Designing a nanobody against a serine--tRNA ligase

The target is serine--tRNA ligase from a Marine Group I thaumarchaeote, or possibly one domain of it: MKNRQRKNLRRQGAIERIEPTIEKYEKILPAEKELLKLMRKEKDLPPNNIPMMEKKIKQFEKKLERAKNTLENTKANLNG

The starting binder is this nanobody, with each chain numbered sequentially: QVQLQESGGGLVQPGGSLRLSCAASGSGYTIKDMGWYRQDPGKGRELVALINSFGYPNYAGSVKGRFTISRDNAKNTVYLEMSSLKPEDTAVYYCNAFAKDSSGVTTVFWGQGTQVTVSS

Predicted complex (target, then binder):
């Protein structure tokens, strides 16, 4: 009984930490993708901008996907 | 119009440190990503570091682990803390900012540059 309550409290705490992170990444990704389009058109920027931004956008996409999967699994394991 | 003002350049010995600052000013704009670039005479500009409005940095491989980009969004100011400086870091350093106007159009603005010289 008390072990289930402790597990659920830990799960609720994890949800409360991960939901703001997901919201942050969901705002960052569209903004960074839009900026990448501008960078591709800007002649005064050096060519190494593009691969750096592409790599970082991919890393953010993977982090967001993992965070969403963790959130879904954590919510599915709550009592209720 | 966004004006960018760099400061902090100078002459240092190899292994030394410098901190560059760049403040953005201009009403009617929202400052997005800011960055530092450098340029040798007769060459194109090279990206050094970028930082987005959430404080997430990106670095060129040649400076990773030695340079740190950071920003103060309240002051619209970007910093570059340079350590373990090498003669090959000698360049004019430019800051830039991507800024969105009230119509939603984002453009890039450049500073005038600050000289960094790493020499014995």
């Amino acid at each position: 009984m008390k072990n289930r309550q402790r597990k659920n409290l830990r799960r609720q705490g994890a949800i409360e930490r991960i939901e703001p992170t997901i919201e942050k990444y969901e705002k960052i990704l569209p903004a960074e993708k839009e900026l990448l389009k501008l960078m591709r058109k800007e002649k005064d920027l050096p060519p190494n901008n593009i691969p750096m931004m592409e790599k970082k956008i991919k890393q953010f996409e993977k982090k967001l996907e993992r965070a969403k999967n963790t959130l879904e699994n954590t919510k599915a394991n709550l009592n209720g | 119009q966004v004006q960018l003002q760099e400061s902090g350049g100078g002459l240092v010995q190899p292994g030394g440190s410098l901190r560059l600052s760049c403040a953005a000013s201009g009403s009617g704009y929202t400052i997005k990503d800011m960055g530092w670039y450098r340029q040798d005479p007769g060459k194109g500009r090279e990206l050094v570091a970028l930082i987005n409005s959430f404080g997430y940095p990106n670095y060129a491989g040649s400076v990773k682990g030695r340079f740190t980009i950071s920003r103060d969004n309240a002051k619209n100011t970007v910093y570059l803390e340079m350590s373990s400086l090498k003669p090959e870091d000698t360049a004019v350093y430019y800051c830039n900012a991507f800024a969105k106007d009230s119509s939603g159009v984002t453009t890039v603005f450049w500073g005038q540059g600050t000289q960094v010289t790493v020499s014995s």

All structures and binding outcomes here are computed from modeled complexes, not measured.

In the first step, introducing N to S at position 58 of the binder greatly increases its predicted affinity. N58, in the CDR2 loop, rests against the target's M52 and K56, while the smaller serine only grazes them. The binder's Y56 also gains a contact with target K24, so a shorter side chain may let the loop settle more comfortably. This design becomes the running best.

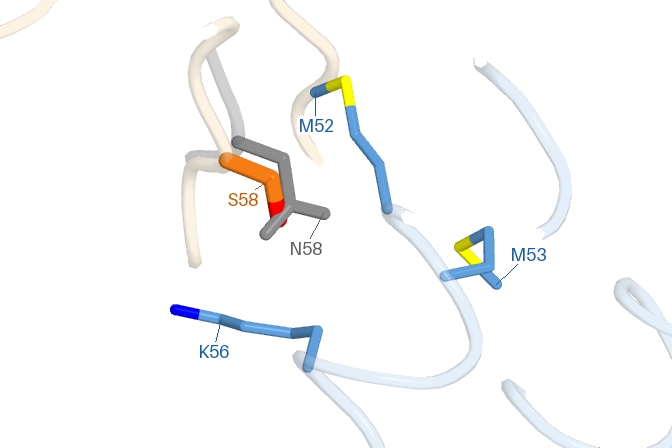
N to S at position 58, with the old side chain in gray, the new one in orange, and target M52, M53 and K56 in blue. Only one of the repeated predictions is pictured each time, with dashes for its possible hydrogen bonds; the text follows the consensus of the predictions, so the two can differ.

Consider Y to V at position 56, S to E at position 58 and F to R at position 98, which together are predicted to make binding far worse. In the running best, Y56 lies against the target's K24, Y25, I28 and F60, and F98 in CDR3 covers target L35, L38, M39 and L45. The variant has no reliable modeled placement. A charged arginine seems ill suited to that oily patch, though any of the mutations could be responsible.

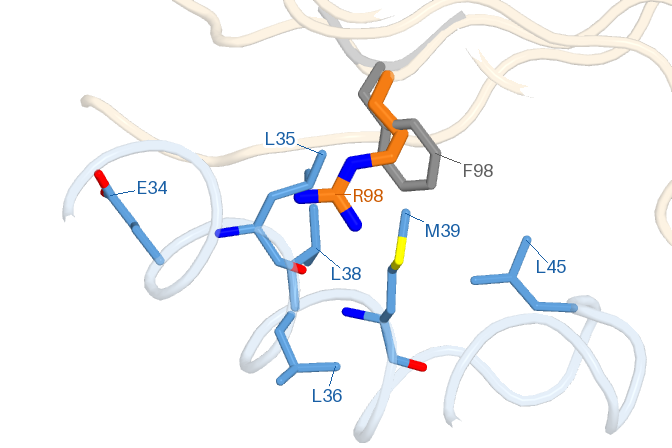
F to R at position 98, laid onto the earlier design's pose, with target E34, L35, L36, L38, M39 and L45.

The variant with F to D at position 54 is expected to bind worse than the running best. The CDR2 phenylalanine leans on the target's K27 and I28, whereas aspartate reaches only I28. The binder's N52 also loses target E32, and its Y56 loses target K24 and I28. In this setting, trading the ring for a short acid appears to loosen the surrounding loop.

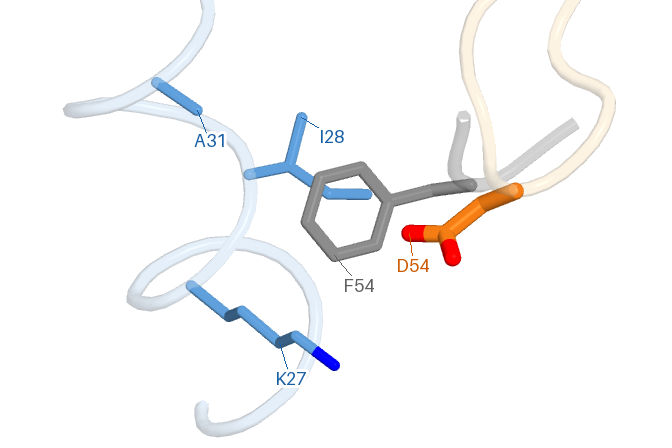
F to D at position 54, with target K27, I28 and A31.

The predicted effect of F to S at position 54, P to L at position 57 and T to L at position 106 is a large drop in target engagement. Beforehand, F54 meets the target's K27 and I28, the backbone of P57 hydrogen-bonds to target K56, and T106 in CDR3 touches target L38. The new complex is too uncertain to show which of these contacts survive.

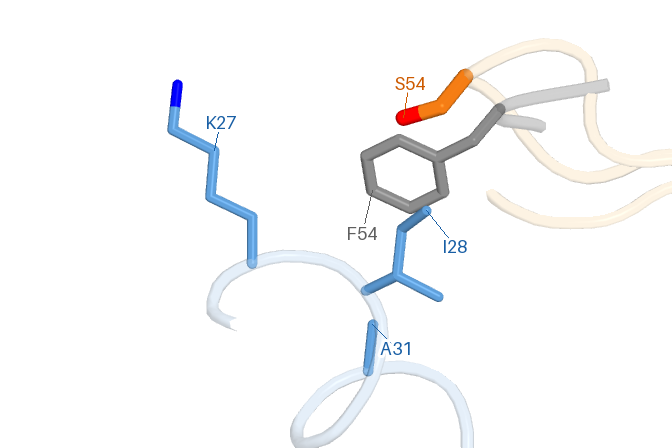
F to S at position 54, with target K27, I28 and A31.

Introducing D to N at position 33, F to L at position 54 and Y to T at position 56 sharply decreases predicted affinity. In CDR1, N33 keeps its contact with target L35 and removes a negative charge near target E32, which looks helpful. The binder's L50 also gains target M39, and its N52 hydrogen-bonds to E32. However, L54 holds only target I28, and T56 only target F60. Losing both aromatic rings may outweigh the gains.

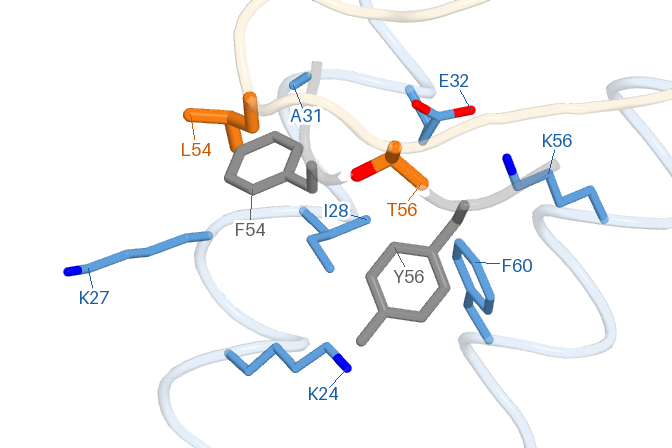
Y to T at position 56 and F to L at position 54, with target residues including K24, K27, I28, K56 and F60.

Take K to L at position 100, which worsens modeled binding. This CDR3 lysine has no stable partner on the target. Leucine finds the target's L38, but the binder's F54 loses target K27. A new hydrophobic contact would normally be welcome, so the contacts do not clearly explain the result.

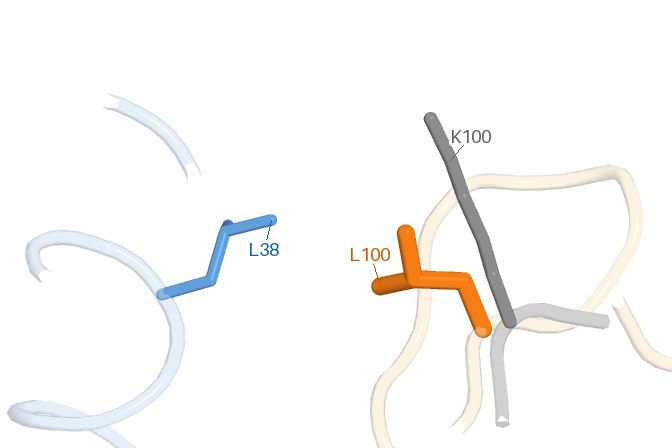
K to L at position 100, with the old binder laid onto the new pose beside target L38.

The variant with S to L at position 58 is predicted to bind worse. Where serine hardly touches the target, leucine presses against its M52, M53 and K56. Leucine beside methionine is reasonable chemistry, yet both leucine and asparagine make more contact here than serine and fare worse. That suggests there is little room to spare.

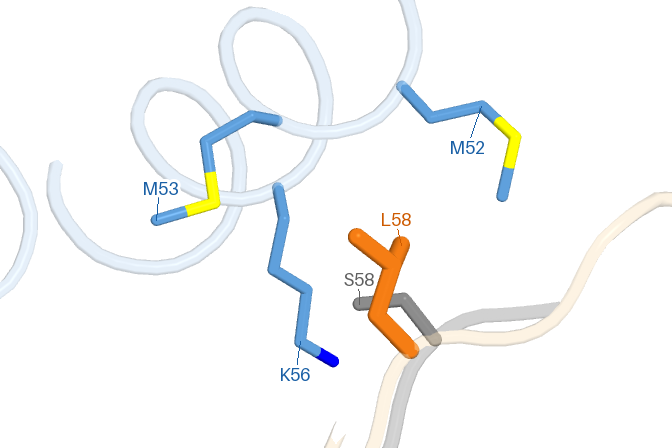
S to L at position 58, with target M52, M53 and K56.

With K to Q at position 32, computed target engagement is comparable to the running best. Neither side chain makes a lasting contact from this CDR1 position, which may be why removing the charge matters so little. The framework residue Y37 loses its packing against target N49 at no evident cost. The running best stays as it is.

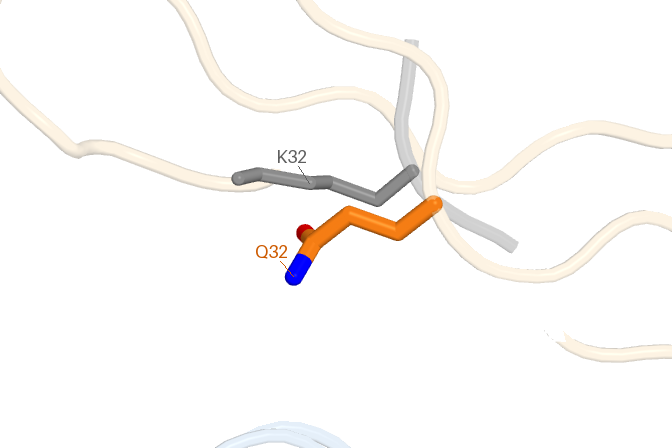
K to Q at position 32, with no target residue close enough to draw.

Introducing T to N at position 106 decreases predicted affinity. Both residues touch the target's L38, and the variant even gains a salt bridge from binder K100 to target E34. Asparagine lacks threonine's methyl group, and its polar amide is plausibly a poorer neighbor for leucine.

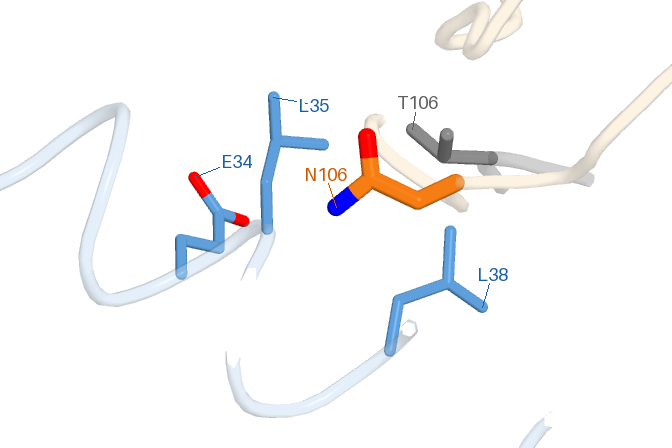
T to N at position 106, with target E34, L35 and L38.

Consider N to R at position 52, which is expected to make binding much worse. N52 in CDR2 sits against the target's E32, so arginine might seem to offer a salt bridge. The variant cannot be placed on the target with confidence, however. Perhaps the long side chain does not fit where asparagine does.

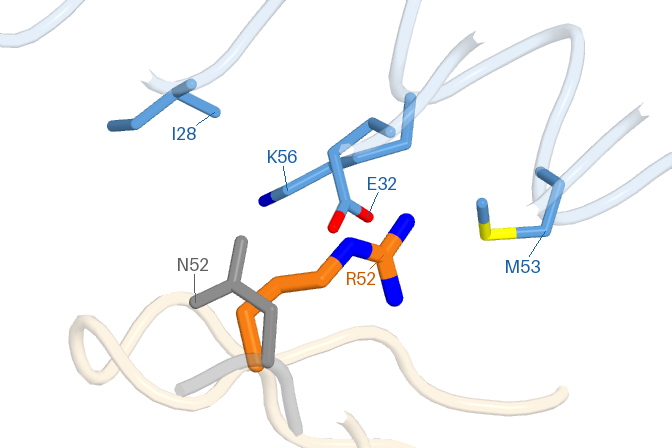
N to R at position 52, laid onto the earlier design's pose, with target I28, E32, M53 and K56.

The variant with L to V at position 50, F to G at position 54 and P to G at position 57 is predicted to bind far worse. The original residues meet the target at M53, at K27 and I28, and at K56, respectively. No dependable complex emerges after the change. The glycines probably make CDR2 floppier while all three mutations strip away packing surface.

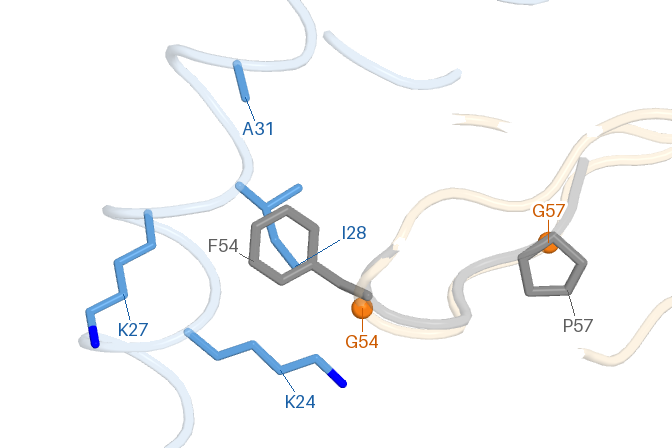
F to G at position 54 and P to G at position 57, with target K24, K27, I28 and A31.

With F to E at position 54, modeled engagement falls below the running best. Glutamate touches the target's A31 instead of K27 and I28. Elsewhere, binder L50 gains target L35 and M39, and binder N52 hydrogen-bonds to target E32, but the framework loses Y37's packing on target N49 and L47's backbone hydrogen bond to target N48. The binder seems to shift, giving up more than it gains.

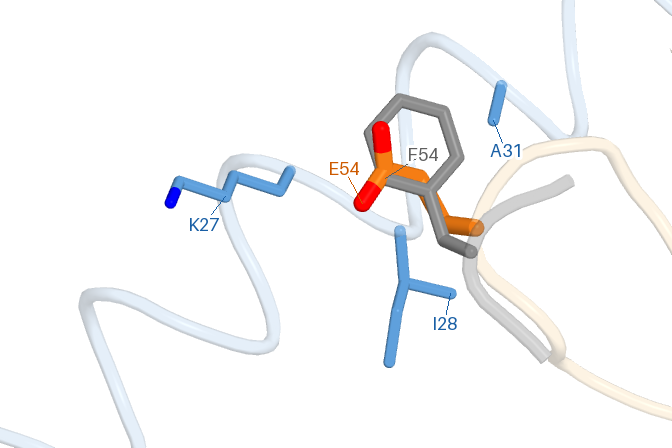
F to E at position 54, with the old binder laid onto the new pose beside target K27, I28 and A31.

Introducing L to E at position 50, P to W at position 57 and F to M at position 98 greatly decreases predicted affinity. The mutations put a charge where L50 meets target M53, add bulk where the backbone bonds to target K56, and remove the ring covering target L35, L38, M39 and L45. Each could do harm, and without a trustworthy pose the cause stays open.

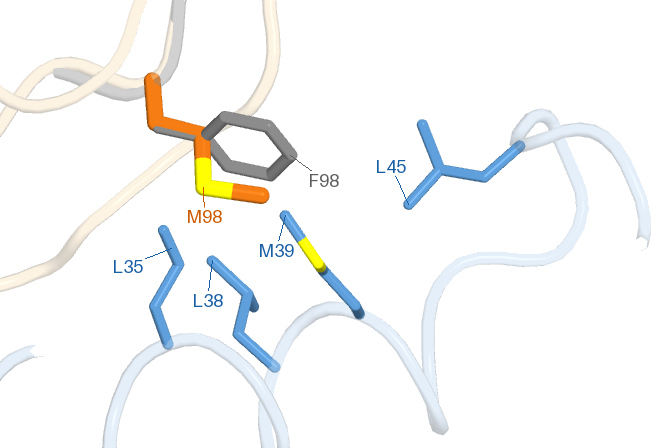
F to M at position 98, laid onto the earlier design's pose, with target L35, L38, M39 and L45.

Now take K to Q at position 32, F to D at position 54 and T to F at position 106, which together improve predicted binding. Q32 rests on the target's A31 and hydrogen-bonds to its backbone and to target E32. D54 touches target K24 and I28, forming a salt bridge with the lysine. F106 spreads across target E34, L35 and L38, where threonine reaches only L38. The binder's D33 gains a salt bridge to target K56, its N52 loses E32, and its Y56 trades target K24 and I28 for K56 and a hydrogen bond to Q59.

Alone, Q32 is neutral and D54 is harmful, so their value seems to depend on context. F106 is not tested alone and cannot take sole credit. All three mutations join S58 in the running best.

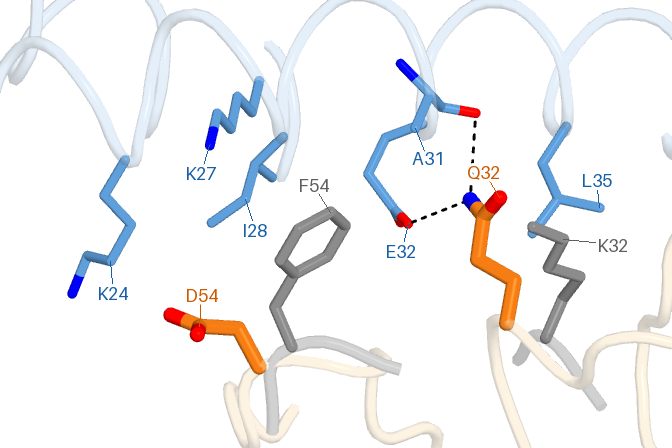
F to D at position 54 and K to Q at position 32, with target K24, K27, I28, A31, E32 and L35.

The variant with N to Y at position 52, Y to F at position 56 and F to L at position 98 is expected to bind far worse. In the running best, N52 skims the target's I28, E32, K56 and F60, Y56 meets target K56, Q59 and F60, and F98 covers target L35, M39 and L45. The variant settles into no convincing arrangement. Crowding at 52 or loss of the ring at 98 could be responsible, but neither is isolated.

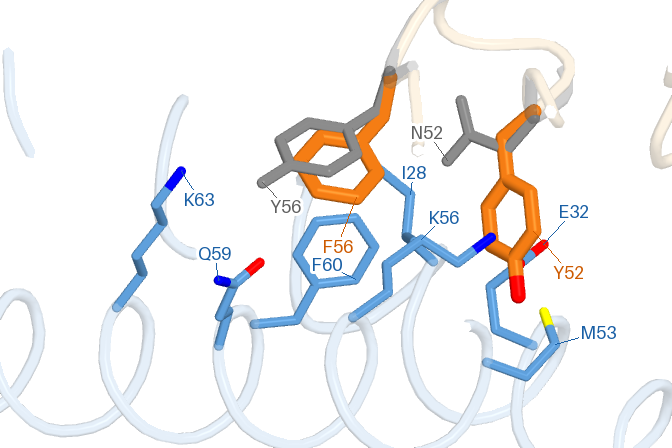
Y to F at position 56 and N to Y at position 52, laid onto the earlier design's pose, with target residues including E32, K56, Q59 and F60.

The computed effect of Y to F at position 56, K to L at position 100 and T to R at position 107 is improved engagement. Lacking the hydroxyl, F56 gives up the hydrogen bond to target Q59 but lies along the target's K56, Q59, F60 and K63. Nearby, binder L50 gains target K56, binder D54 shifts its packing from target K24 to F60, and binder S58 hydrogen-bonds to the backbone of target M52.

In CDR3, L100 forfeits a salt bridge with target E34 and only brushes target L38, while R107 loses threonine's faint touch on L38. The contacts point to CDR2 as the source of the gain, though that is an inference. All three mutations are carried forward.

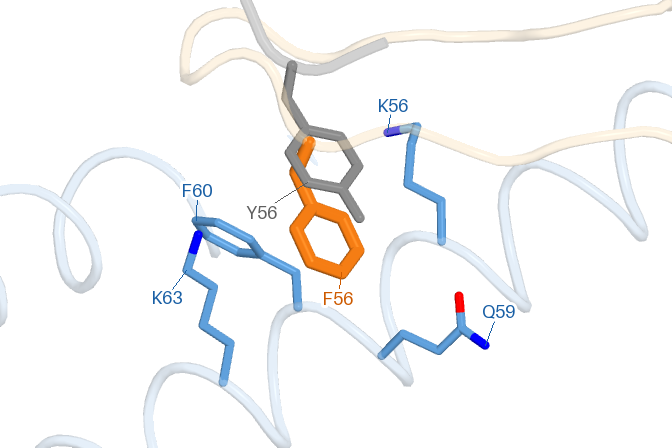
Y to F at position 56, with target K56, Q59, F60 and K63.

Introducing N to D at position 52, S to G at position 53 and V to A at position 108 sharply decreases predicted affinity. D52 forms a salt bridge with target K56 but brings a negative charge close to target E32. G53, like serine, only grazes target I28, and A108 in CDR3 loses valine's contact with target E42. The binder's L50, D54 and F56 lose target K56, F60 and Q59, respectively, although D54 regains packing on target K24. Repulsion, flexibility and lost packing may all contribute.

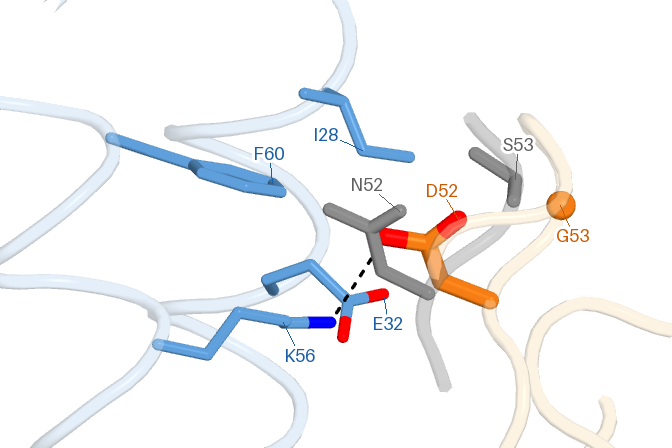
N to D at position 52 and S to G at position 53, with target I28, E32, K56 and F60.

The best design overall carries Q32, D54, F56, S58, L100, F106 and R107. It has a confidently modeled interface and is predicted to bind far better than the starting nanobody.

Its sequence is: QVQLQESGGGLVQPGGSLRLSCAASGSGYTIQDMGWYRQDPGKGRELVALINSDGFPSYAGSVKGRFTISRDNAKNTVYLEMSSLKPEDTAVYYCNAFALDSSGVFRVFWGQGTQVTVSS

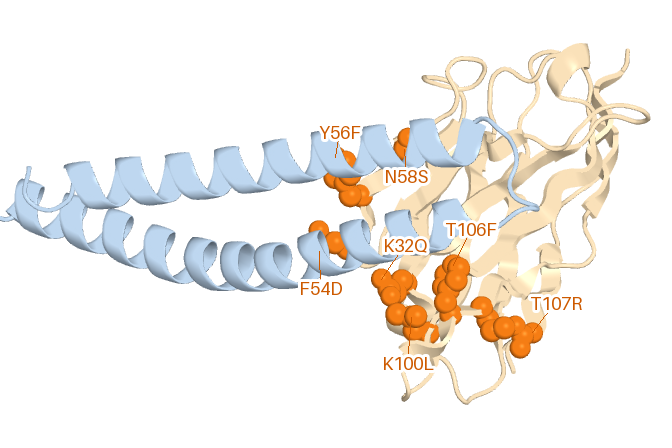
The whole final complex, with the target in pale blue, the binder in pale orange and the side chains that differ from the start as orange spheres.

Against this target, the predictions favor aromatic rings on the hydrophobic faces of the helices: binder F98 and F106 over the patch formed by target L35, L38, M39 and L45, and binder F56 against target F60 and its neighbors. The binder's Y37, L47 and L50 supply further packing along the target's P46 to M53 stretch, and its V108 reaches target E42.

Around those contacts, they favor compact polar residues on the binder. Serine suits position 58, and asparagine suits 52. Aspartates at 33 and 54 pair with target K56 and K24, although D54 is favored only when it arrives with Q32 and F106. L100 and R107 make little contact and have no demonstrated benefit of their own.

The predictions argue against larger side chains at 58, arginine at 52, asparagine at 106 and an acid introduced alone at 54. Combinations that replace F98, P57 or L50, or remove the ring at 56, also fare badly, though the blame there is shared among several mutations.